The target is cytochrome c-554 from Cereibacter.

Target sequence: MRPIPALALTFSLVAMPALAQDARQIERMIEGRHGLMTLMAHELGKLGGMAKEETPYDAEVAGKAASNLSALASVISPELFPKGSAVGEAEDSEALPAIWEKPDDFAQKISGMEEAAAKMQAAAGTDLASLQGAMRDLGAACGSCHETYRQKD

Starting minibinder sequence: SFYDAVEEVVEAKDFTDEAIEELKKEMRKLDVSHEEMKEVEDYLVEKIKNAEDPEEKKEIKRVLINLQVADARHLILEWDGEDQ

Co-folded model of the target and the binder:
């Protein structure tokens, strides 16, 4: 009974990769939700440009942008917000702890975002006035979630 | 308040791009709530409905849609730490 130094070292080395894997997973989810929001802002920018009449309204472009926005909103899920990914816990996160304290309300806000995006999808390809009318509900859904679940400046 | 800032622009008929951009800055600076944004939207809709001058109506609509788009874009982009 004696030679455990090699086994102890081996056990320690195995444990280190597992901890690095957890940190890497959190980093990937933070990166993923940032990229998702950037792509949503990109599609919103096309819709917004038409809504402001800064670019010509085009029903096909508007319809495609709204379809993409709806698909992106449908990807928002609690999986993008793993425990340990809150502001102050992980680099580059502004997600508030309330996400994990009120998970049913957070899920409800996500559903509201999806619903608002679907409403925009139904409206954007119809005409400019319909696109403009749907912009309010989209902003309200964003604001409702943001006020509770994102760190304010 | 942000509502007061918007009301001042509309009542003064100061529909310049500069005034609109300043409203967007105030919206971010004051961290305007969902409830206050709704009140502002309701105010602007009522002013549009009651405006008799077609050019004034058009300019108030321009204020409304610019604030709506900026609000939605700002909220989304703040998840990645970027301001409009």
């Amino acid at each position: 009974m004696r030679p455990i130094p090699a086994l102890a070292l081996t056990f320690s080395l195995v444990a280190m990769p597992a901890l690095a894997q957890d940190a890497r997973q959190i980093e990937r989810m933070i990166e993923g939700r940032h990229g998702l929001m950037t792509l949503m802002a990109h599609e919103l920018g096309k819709l917004g440009g038409m809504a402001k009449e800064e670019t010509p309204y085009d029903a096909e472009v508007a319809g495609k942008a709204a379809s993409n926005l709806s698909a992106l909103a449908s990807v928002i899920s609690p999986e993008l917000f793993p425990k340990g990914s809150a502001v102050g816990e992980a680099e580059d996160s502004e997600a508030l702890p309330a996400i994990w304290e009120k998970p049913d309300d957070f899920a409800q806000k996500i559903s509201g975002m999806e619903e608002a995006a679907a409403k925009m999808q139904a409206a954007a390809g119809t005409d400019l006035a319909s696109l403009q009318g749907a912009m309010r509900d989209l902003g309200a859904a964003c604001g409702s979630c943001h006020e509770t679940y994102r760190q304010k400046d | 308040s942000f509502y007061d800032a918007v009301e001042e622009v509309v009542e003064a008929k100061d529909f310049t791009d500069e005034a609109i951009e300043e409203l967007k800055k105030e919206m971010r600076k004051l961290d305007v709530s969902h409830e206050e944004m709704k009140e502002v939207e309701d105010y602007l809709v009522e002013k549009i409905k009651n405006a008799e001058d077609p050019e004034e109506k058009k300019e108030i609509k321009r204020v409304l849609i610019n604030l709506q788009v900026a609000d939605a874009r700002h909220l989304i982009l703040e998840w990645d730490g970027e301001d409009q």

All structures and effects on binding described here come from computation, not from experiment.

## Mutant 1: D42E

In the starting design, which serves as the reference, binder Asp42 in helix 3 forms a salt bridge with target Arg136. The D42E mutant is a poorer predicted binder and is set aside. It cannot be placed on the target with confidence, so the cost of lengthening this acid by one methylene group has no clear structural explanation.

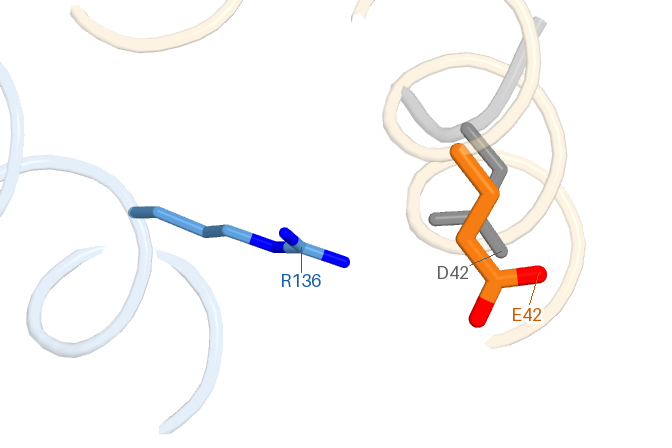
D42E beside target Arg136, with the old side chain in gray, the new one in orange and the target in blue. These views use one predicted model apiece and draw its polar contacts as dashes; only those that persist from model to model count as bonds in the text.

## Mutant 2: I65P

Binder Ile65, in helix 4, rests against target Ala51, Lys52, Gln132 and Met135. With I65P, the design underperforms the reference in silico. No reliable model of the complex emerges, but proline offers less nonpolar surface and lacks the amide hydrogen used in helical hydrogen bonds, and either could contribute.

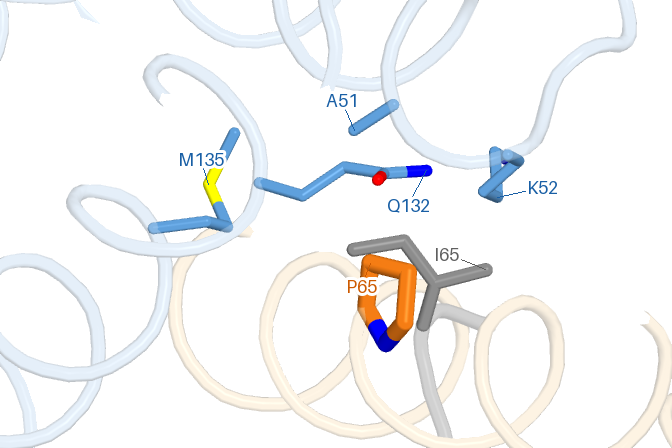
I65P with target Ala51, Lys52, Gln132 and Met135.

## Mutant 3: E78D

E78D shortens an acid in helix 4. Binder Glu78 lies against target Arg150, making a salt bridge and a backbone hydrogen bond, and sits near the like charge of target Asp153. Predicted binding is about the same, and the reference keeps Glu78. Aspartate still touches Arg150 and stays near Asp153 but loses both polar links, which suggests that they add little in this design.

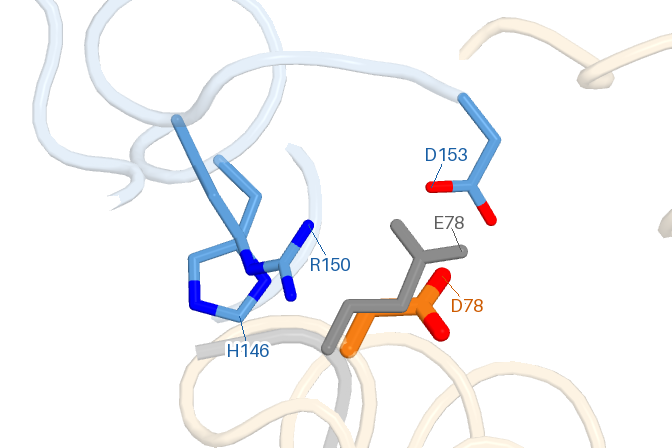
E78D with target His146, Arg150 and Asp153.

## Mutant 4: D80A

Binder Asp80, toward the end of helix 4, hydrogen-bonds to target Thr38. The D80A mutant is predicted to bind far more tightly and becomes the reference. Alanine gives up the hydrogen bond and nestles against target Met37 and Thr38. A carboxylate is costly to strip of water, so a small nonpolar group probably suits this partly hydrophobic surface better.

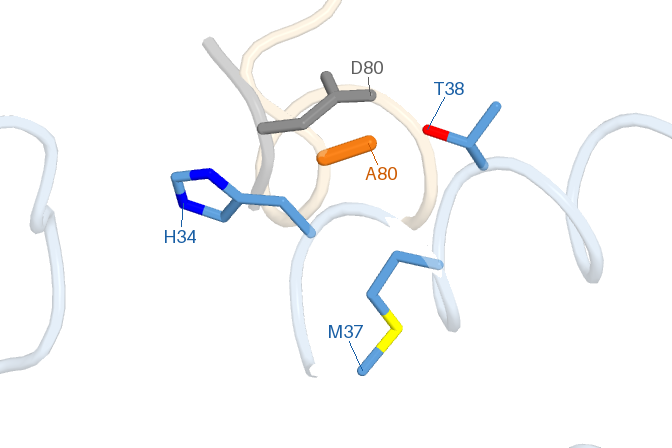
D80A with target His34, Met37 and Thr38.

## Mutant 5: I65W

I65W puts the largest side chain where binder Ile65 now contacts target Ala51, Gln132 and Met135. The result is a far poorer predicted binder, and isoleucine stays. The mutant's binding mode is uncertain, though a plausible reading is that the indole ring cannot fit a space that accommodates isoleucine.

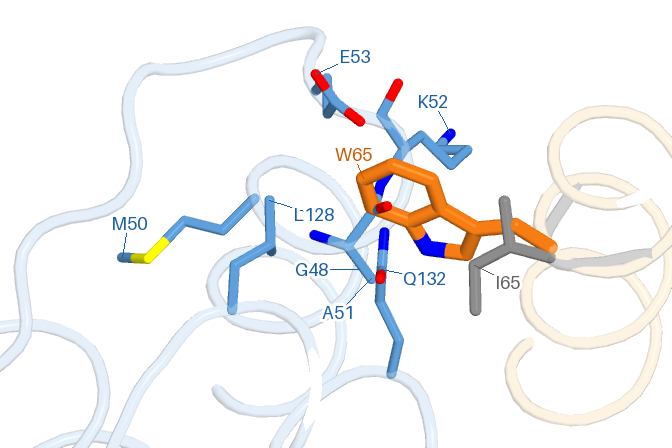
I65W laid onto the reference pose, with nearby target residues including Ala51, Lys52 and Gln132.

## Mutant 6: Q68Y

Binder Gln68, in helix 4, lies against target Arg136. Q68Y underperforms the reference in silico by a wide margin. Tyrosine still touches Arg136, but contacts disappear elsewhere: binder Asp42 loses its salt bridge to that arginine, binder Ile65 leaves target Met135, and binder His34 leaves target Gly143. The bulky ring appears to fit only at the expense of other parts of the interface.

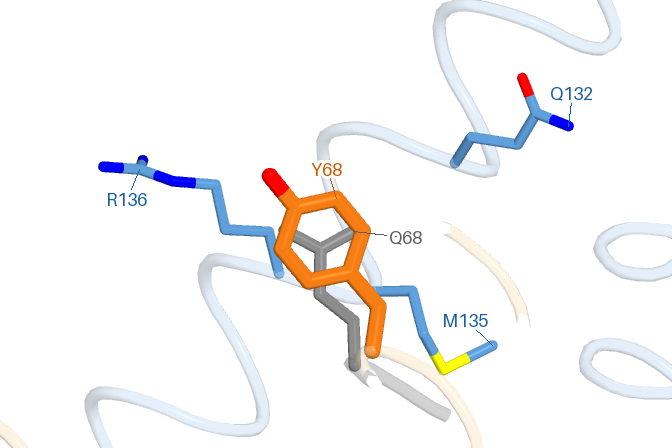
Q68Y with target Gln132, Met135 and Arg136.

## Mutant 7: V45D

V45D introduces a charge in helix 3, where binder Val45 only grazes target Arg136. This mutant is a better predicted binder, and the reference now carries V45D+D80A. Asp45 forms a salt bridge with Arg136, while the bridge from binder Asp42 is lost. Since one ion pair replaces another, position 45 seems to be the better place from which to meet the arginine.

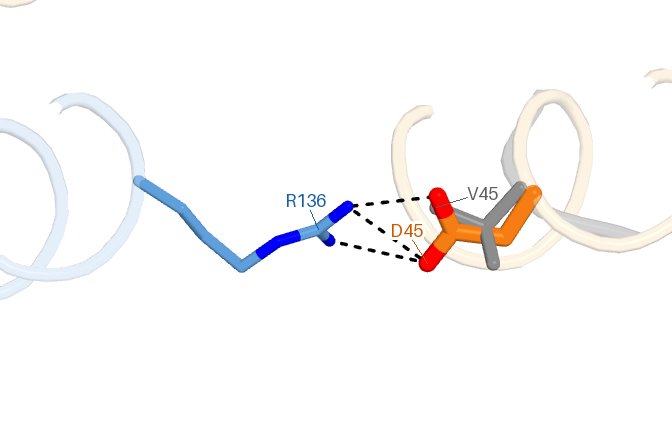
V45D beside target Arg136.

## Mutant 8: D42K

Binder Asp42 now makes only marginal contact with target Arg136, and D42K reverses its charge. Predicted affinity hardly moves, so the substitution is not kept. Lysine finds no lasting partner on the target, although binder Trp79 gains a contact with target Glu94. Position 42, sensitive in the starting design, may matter less once Asp45 has taken over the salt bridge.

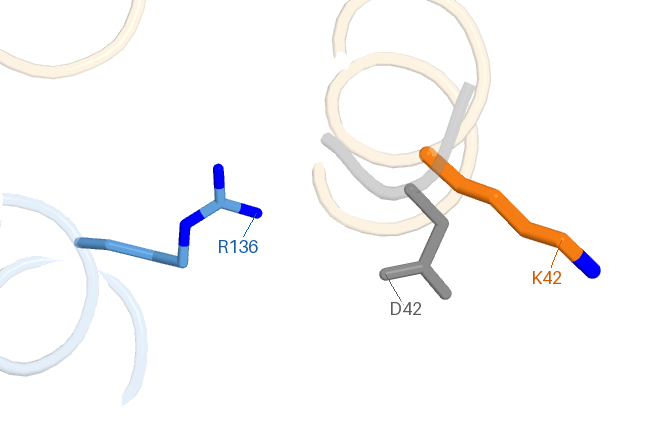
D42K beside target Arg136.

## Mutant 9: Q84D

Gln84, the binder's C-terminal residue, lies in a loop with no persistent target contact. Q84D performs about as well as the reference in silico and is not adopted. Aspartate also stays free of the target, which probably explains the tolerance. Elsewhere, binder Asp31 stops packing against target Lys152, at little apparent cost.

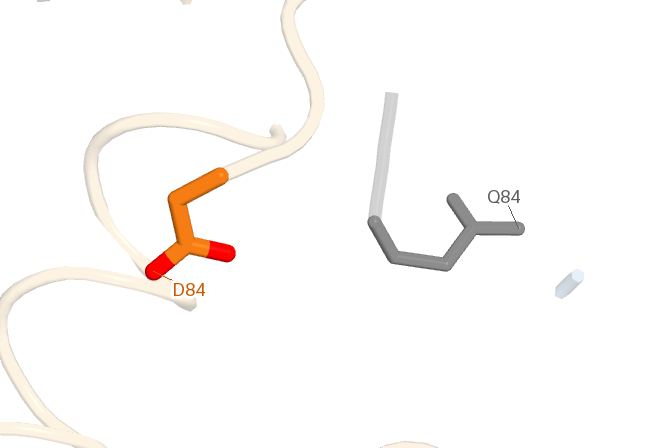
Q84D, with the old binder laid onto the new pose and no target residue close enough to draw.

## Mutant 10: L75N

In helix 4, binder Leu75 covers target Cys142, Gly143 and His146. L75N, a polar substitution of similar size, is predicted to bind more weakly. Asparagine touches Cys142 and hydrogen-bonds to His146, but no longer meets Gly143. Binder Glu78 loses its own hydrogen bond to His146, and binder Glu82 comes near the like charge of target Asp92. The new hydrogen bond thus replaces an existing one and probably cannot repay the lost nonpolar packing.

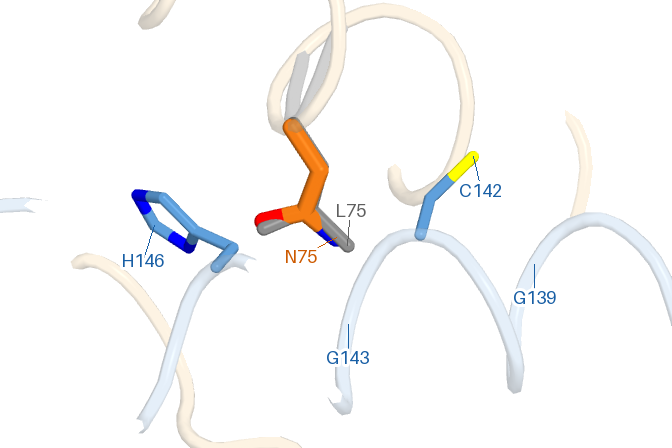
L75N with target Gly139, Cys142, Gly143 and His146.

## Mutant 11: D45N

Binder Asp45 pairs with target Arg136, and D45N removes its charge while nearly preserving its shape. The mutant underperforms in silico, so aspartate remains. Asparagine merely brushes the arginine. Binder Asp42 recovers its salt bridge and binder Gln68 gains contact with target Met135, while binder Asp31 loses its packing against target Lys152. With both valine and asparagine ranking below aspartate, negative charge is the likely asset at position 45.

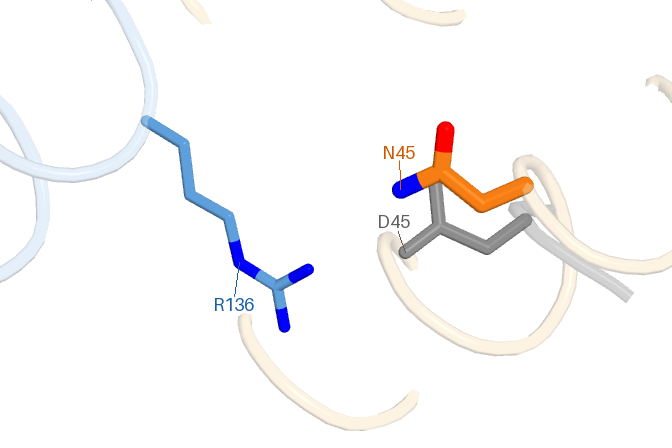
D45N beside target Arg136.

## Mutant 12: A72V

Binder Ala72, in helix 4, sits just within reach of target Leu44, Gly139 and Cys142. A72V gives a comparable predicted binder, and the reference retains alanine. Valine makes closer contact with target Leu44, Met135 and Leu138, but binder Gln68 loses its packing against target Arg136. The gain and the loss may cancel.

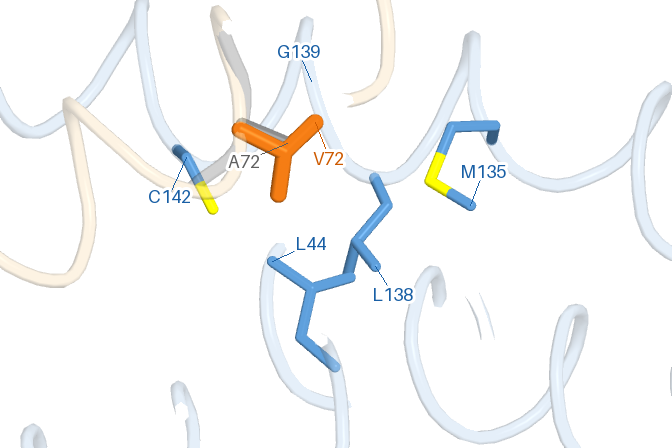
A72V with target Leu44, Met135, Leu138, Gly139 and Cys142.

## Mutant 13: Q84N

Q84N shortens the binder's terminal Gln84, which has no stable partner on the target. Predicted binding is essentially unchanged, and glutamine stays. Asparagine makes no lasting contact either, consistent with a chain end that contributes little to the interface.

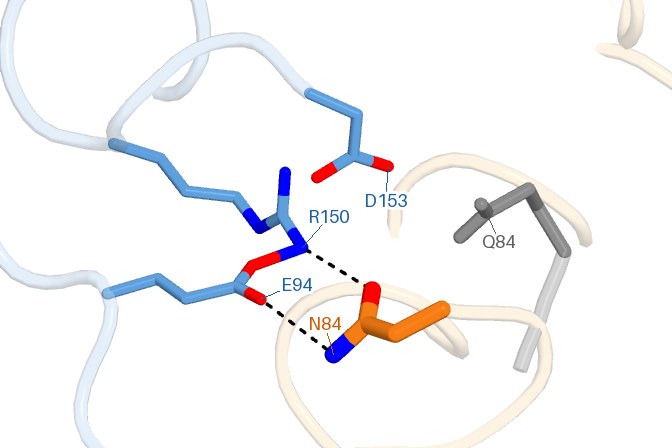
Q84N, with the old binder laid onto the new pose, near target Glu94, Arg150 and Asp153.

## Mutant 14: E78P

In the current reference, binder Glu78 touches and hydrogen-bonds to target His146, in addition to its packing, salt bridge and backbone hydrogen bond with target Arg150. E78P is predicted to bind far more weakly. Proline retains only the packing against Arg150. Binder Asp42 regains its bridge to target Arg136, and binder Asp31 no longer rests on target Lys152. Because aspartate earlier shed the polar links to Arg150 without penalty, distortion of helix 4 is a likelier cause, perhaps compounded by the loss of the His146 contact.

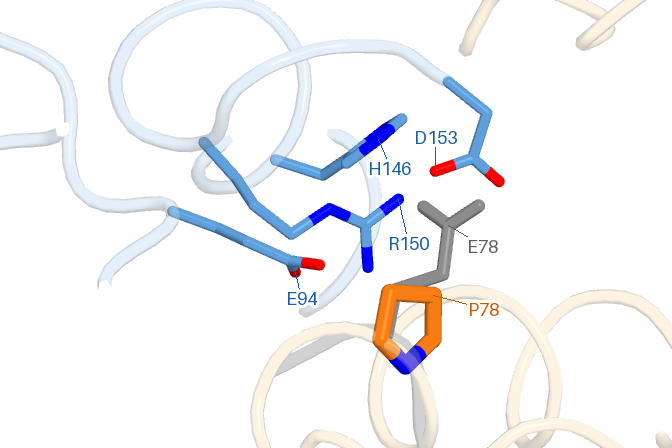
E78P with target Glu94, His146, Arg150 and Asp153.

## Mutant 15: L75S

L75S places a small hydroxyl side chain where binder Leu75 meets target Cys142, Gly143 and His146. The mutant is a poorer predicted binder than the reference. Serine reaches only Cys142. Together with L75N, this suggests that the site favors a nonpolar side chain large enough to span the patch.

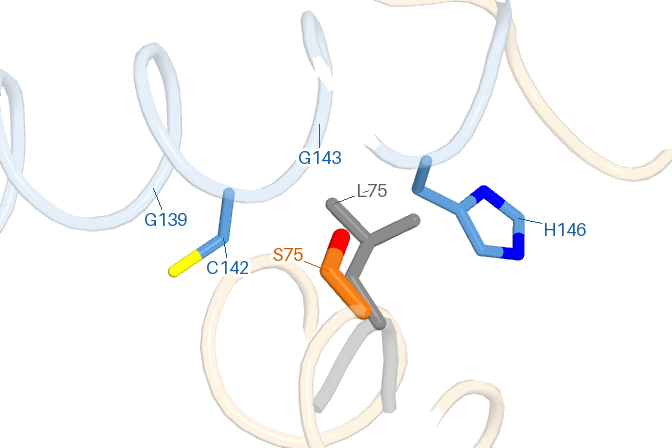
L75S with target Gly139, Cys142, Gly143 and His146.

## Mutant 16: H34N

The binder's His34, in helix 3, lies against target Ala140, Gly143, Ser144 and Glu147. H34N outperforms the reference in silico and is carried forward. Asparagine keeps the packing against Ala140, Gly143 and Glu147, hydrogen-bonds to Ser144 and to the main chain of Ala140, and makes a backbone hydrogen bond to Glu147. The compact amide probably matches the polar groups of this target helix better than the imidazole does, outweighing the lost packing of binder Asp31 against target Lys152.

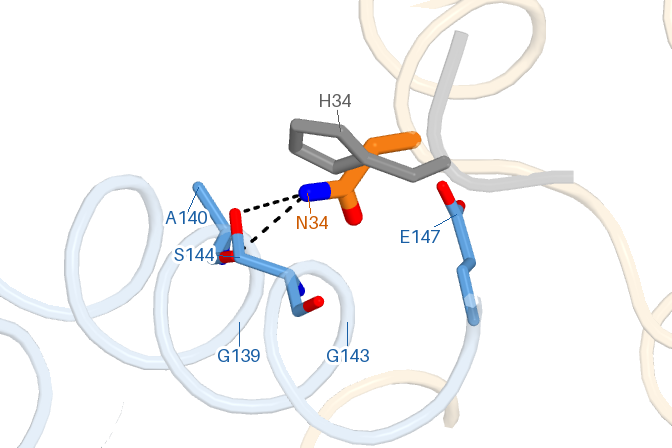
H34N with target Gly139, Ala140, Gly143, Ser144 and Glu147.

## Mutant 17: V69L

Binder Val69, in helix 4, fits against target Gly48, Lys52 and Met135. V69L yields a far poorer predicted binder, and valine is retained. Leucine keeps Gly48 and Lys52 but exchanges Met135 for target Leu44. Its neighbors change partners too: binder Ile65 trades target Met135 for Lys52, binder Gln68 trades target Arg136 for Met135, and binder Asp42 again pairs with Arg136. The site appears so closely fitted that one extra carbon and a different branch point disturb the surrounding packing.

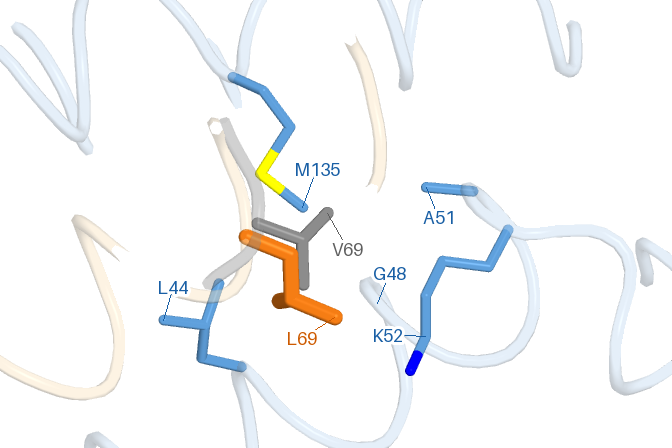
V69L with target Leu44, Gly48, Ala51, Lys52 and Met135.

## The resulting design

The best design of the series carries H34N+V45D+D80A. Its interface is modelled with confidence, and it is predicted to bind far more tightly than the starting design.

Final sequence: SFYDAVEEVVEAKDFTDEAIEELKKEMRKLDVSNEEMKEVEDYLDEKIKNAEDPEEKKEIKRVLINLQVADARHLILEWAGEDQ

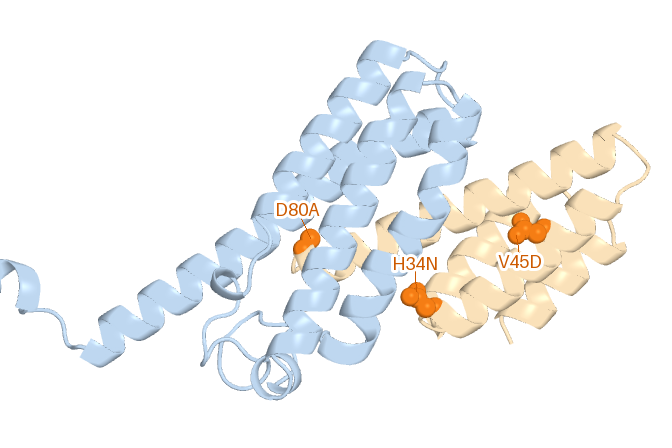
The final complex, with the target in pale blue, the binder in pale orange and the side chains that differ from the start as orange spheres.

Against this target, the predictions favor a closely fitted, largely nonpolar face on binder helix 4. Ile65 and Val69 meet the surface around target Met135, Leu75 spans target Cys142, Gly143 and His146, and a small, uncharged Ala80 sits against target Met37. Binder Ile76, Leu77 and Trp79 extend this face in the model, although no substitution tests them.

Polar groups are favored where they meet a well-placed partner. On helix 3, these are an acid at position 45, which joins binder Glu41 in pairing with target Arg136, and a small amide at position 34, which hydrogen-bonds to target Ala140 and Ser144. Either acid serves at binder position 78, beside target Arg150. Position 72 accepts alanine or valine, position 84 tolerates both substitutions tried, and position 42 accepts lysine with Asp45 in place, although glutamate there is unfavorable in the starting design.

The predictions argue against proline in helix 4, added bulk at binder positions 65, 68 and 69, small polar residues at 75, aspartate at 80 and loss of the negative charge at 45.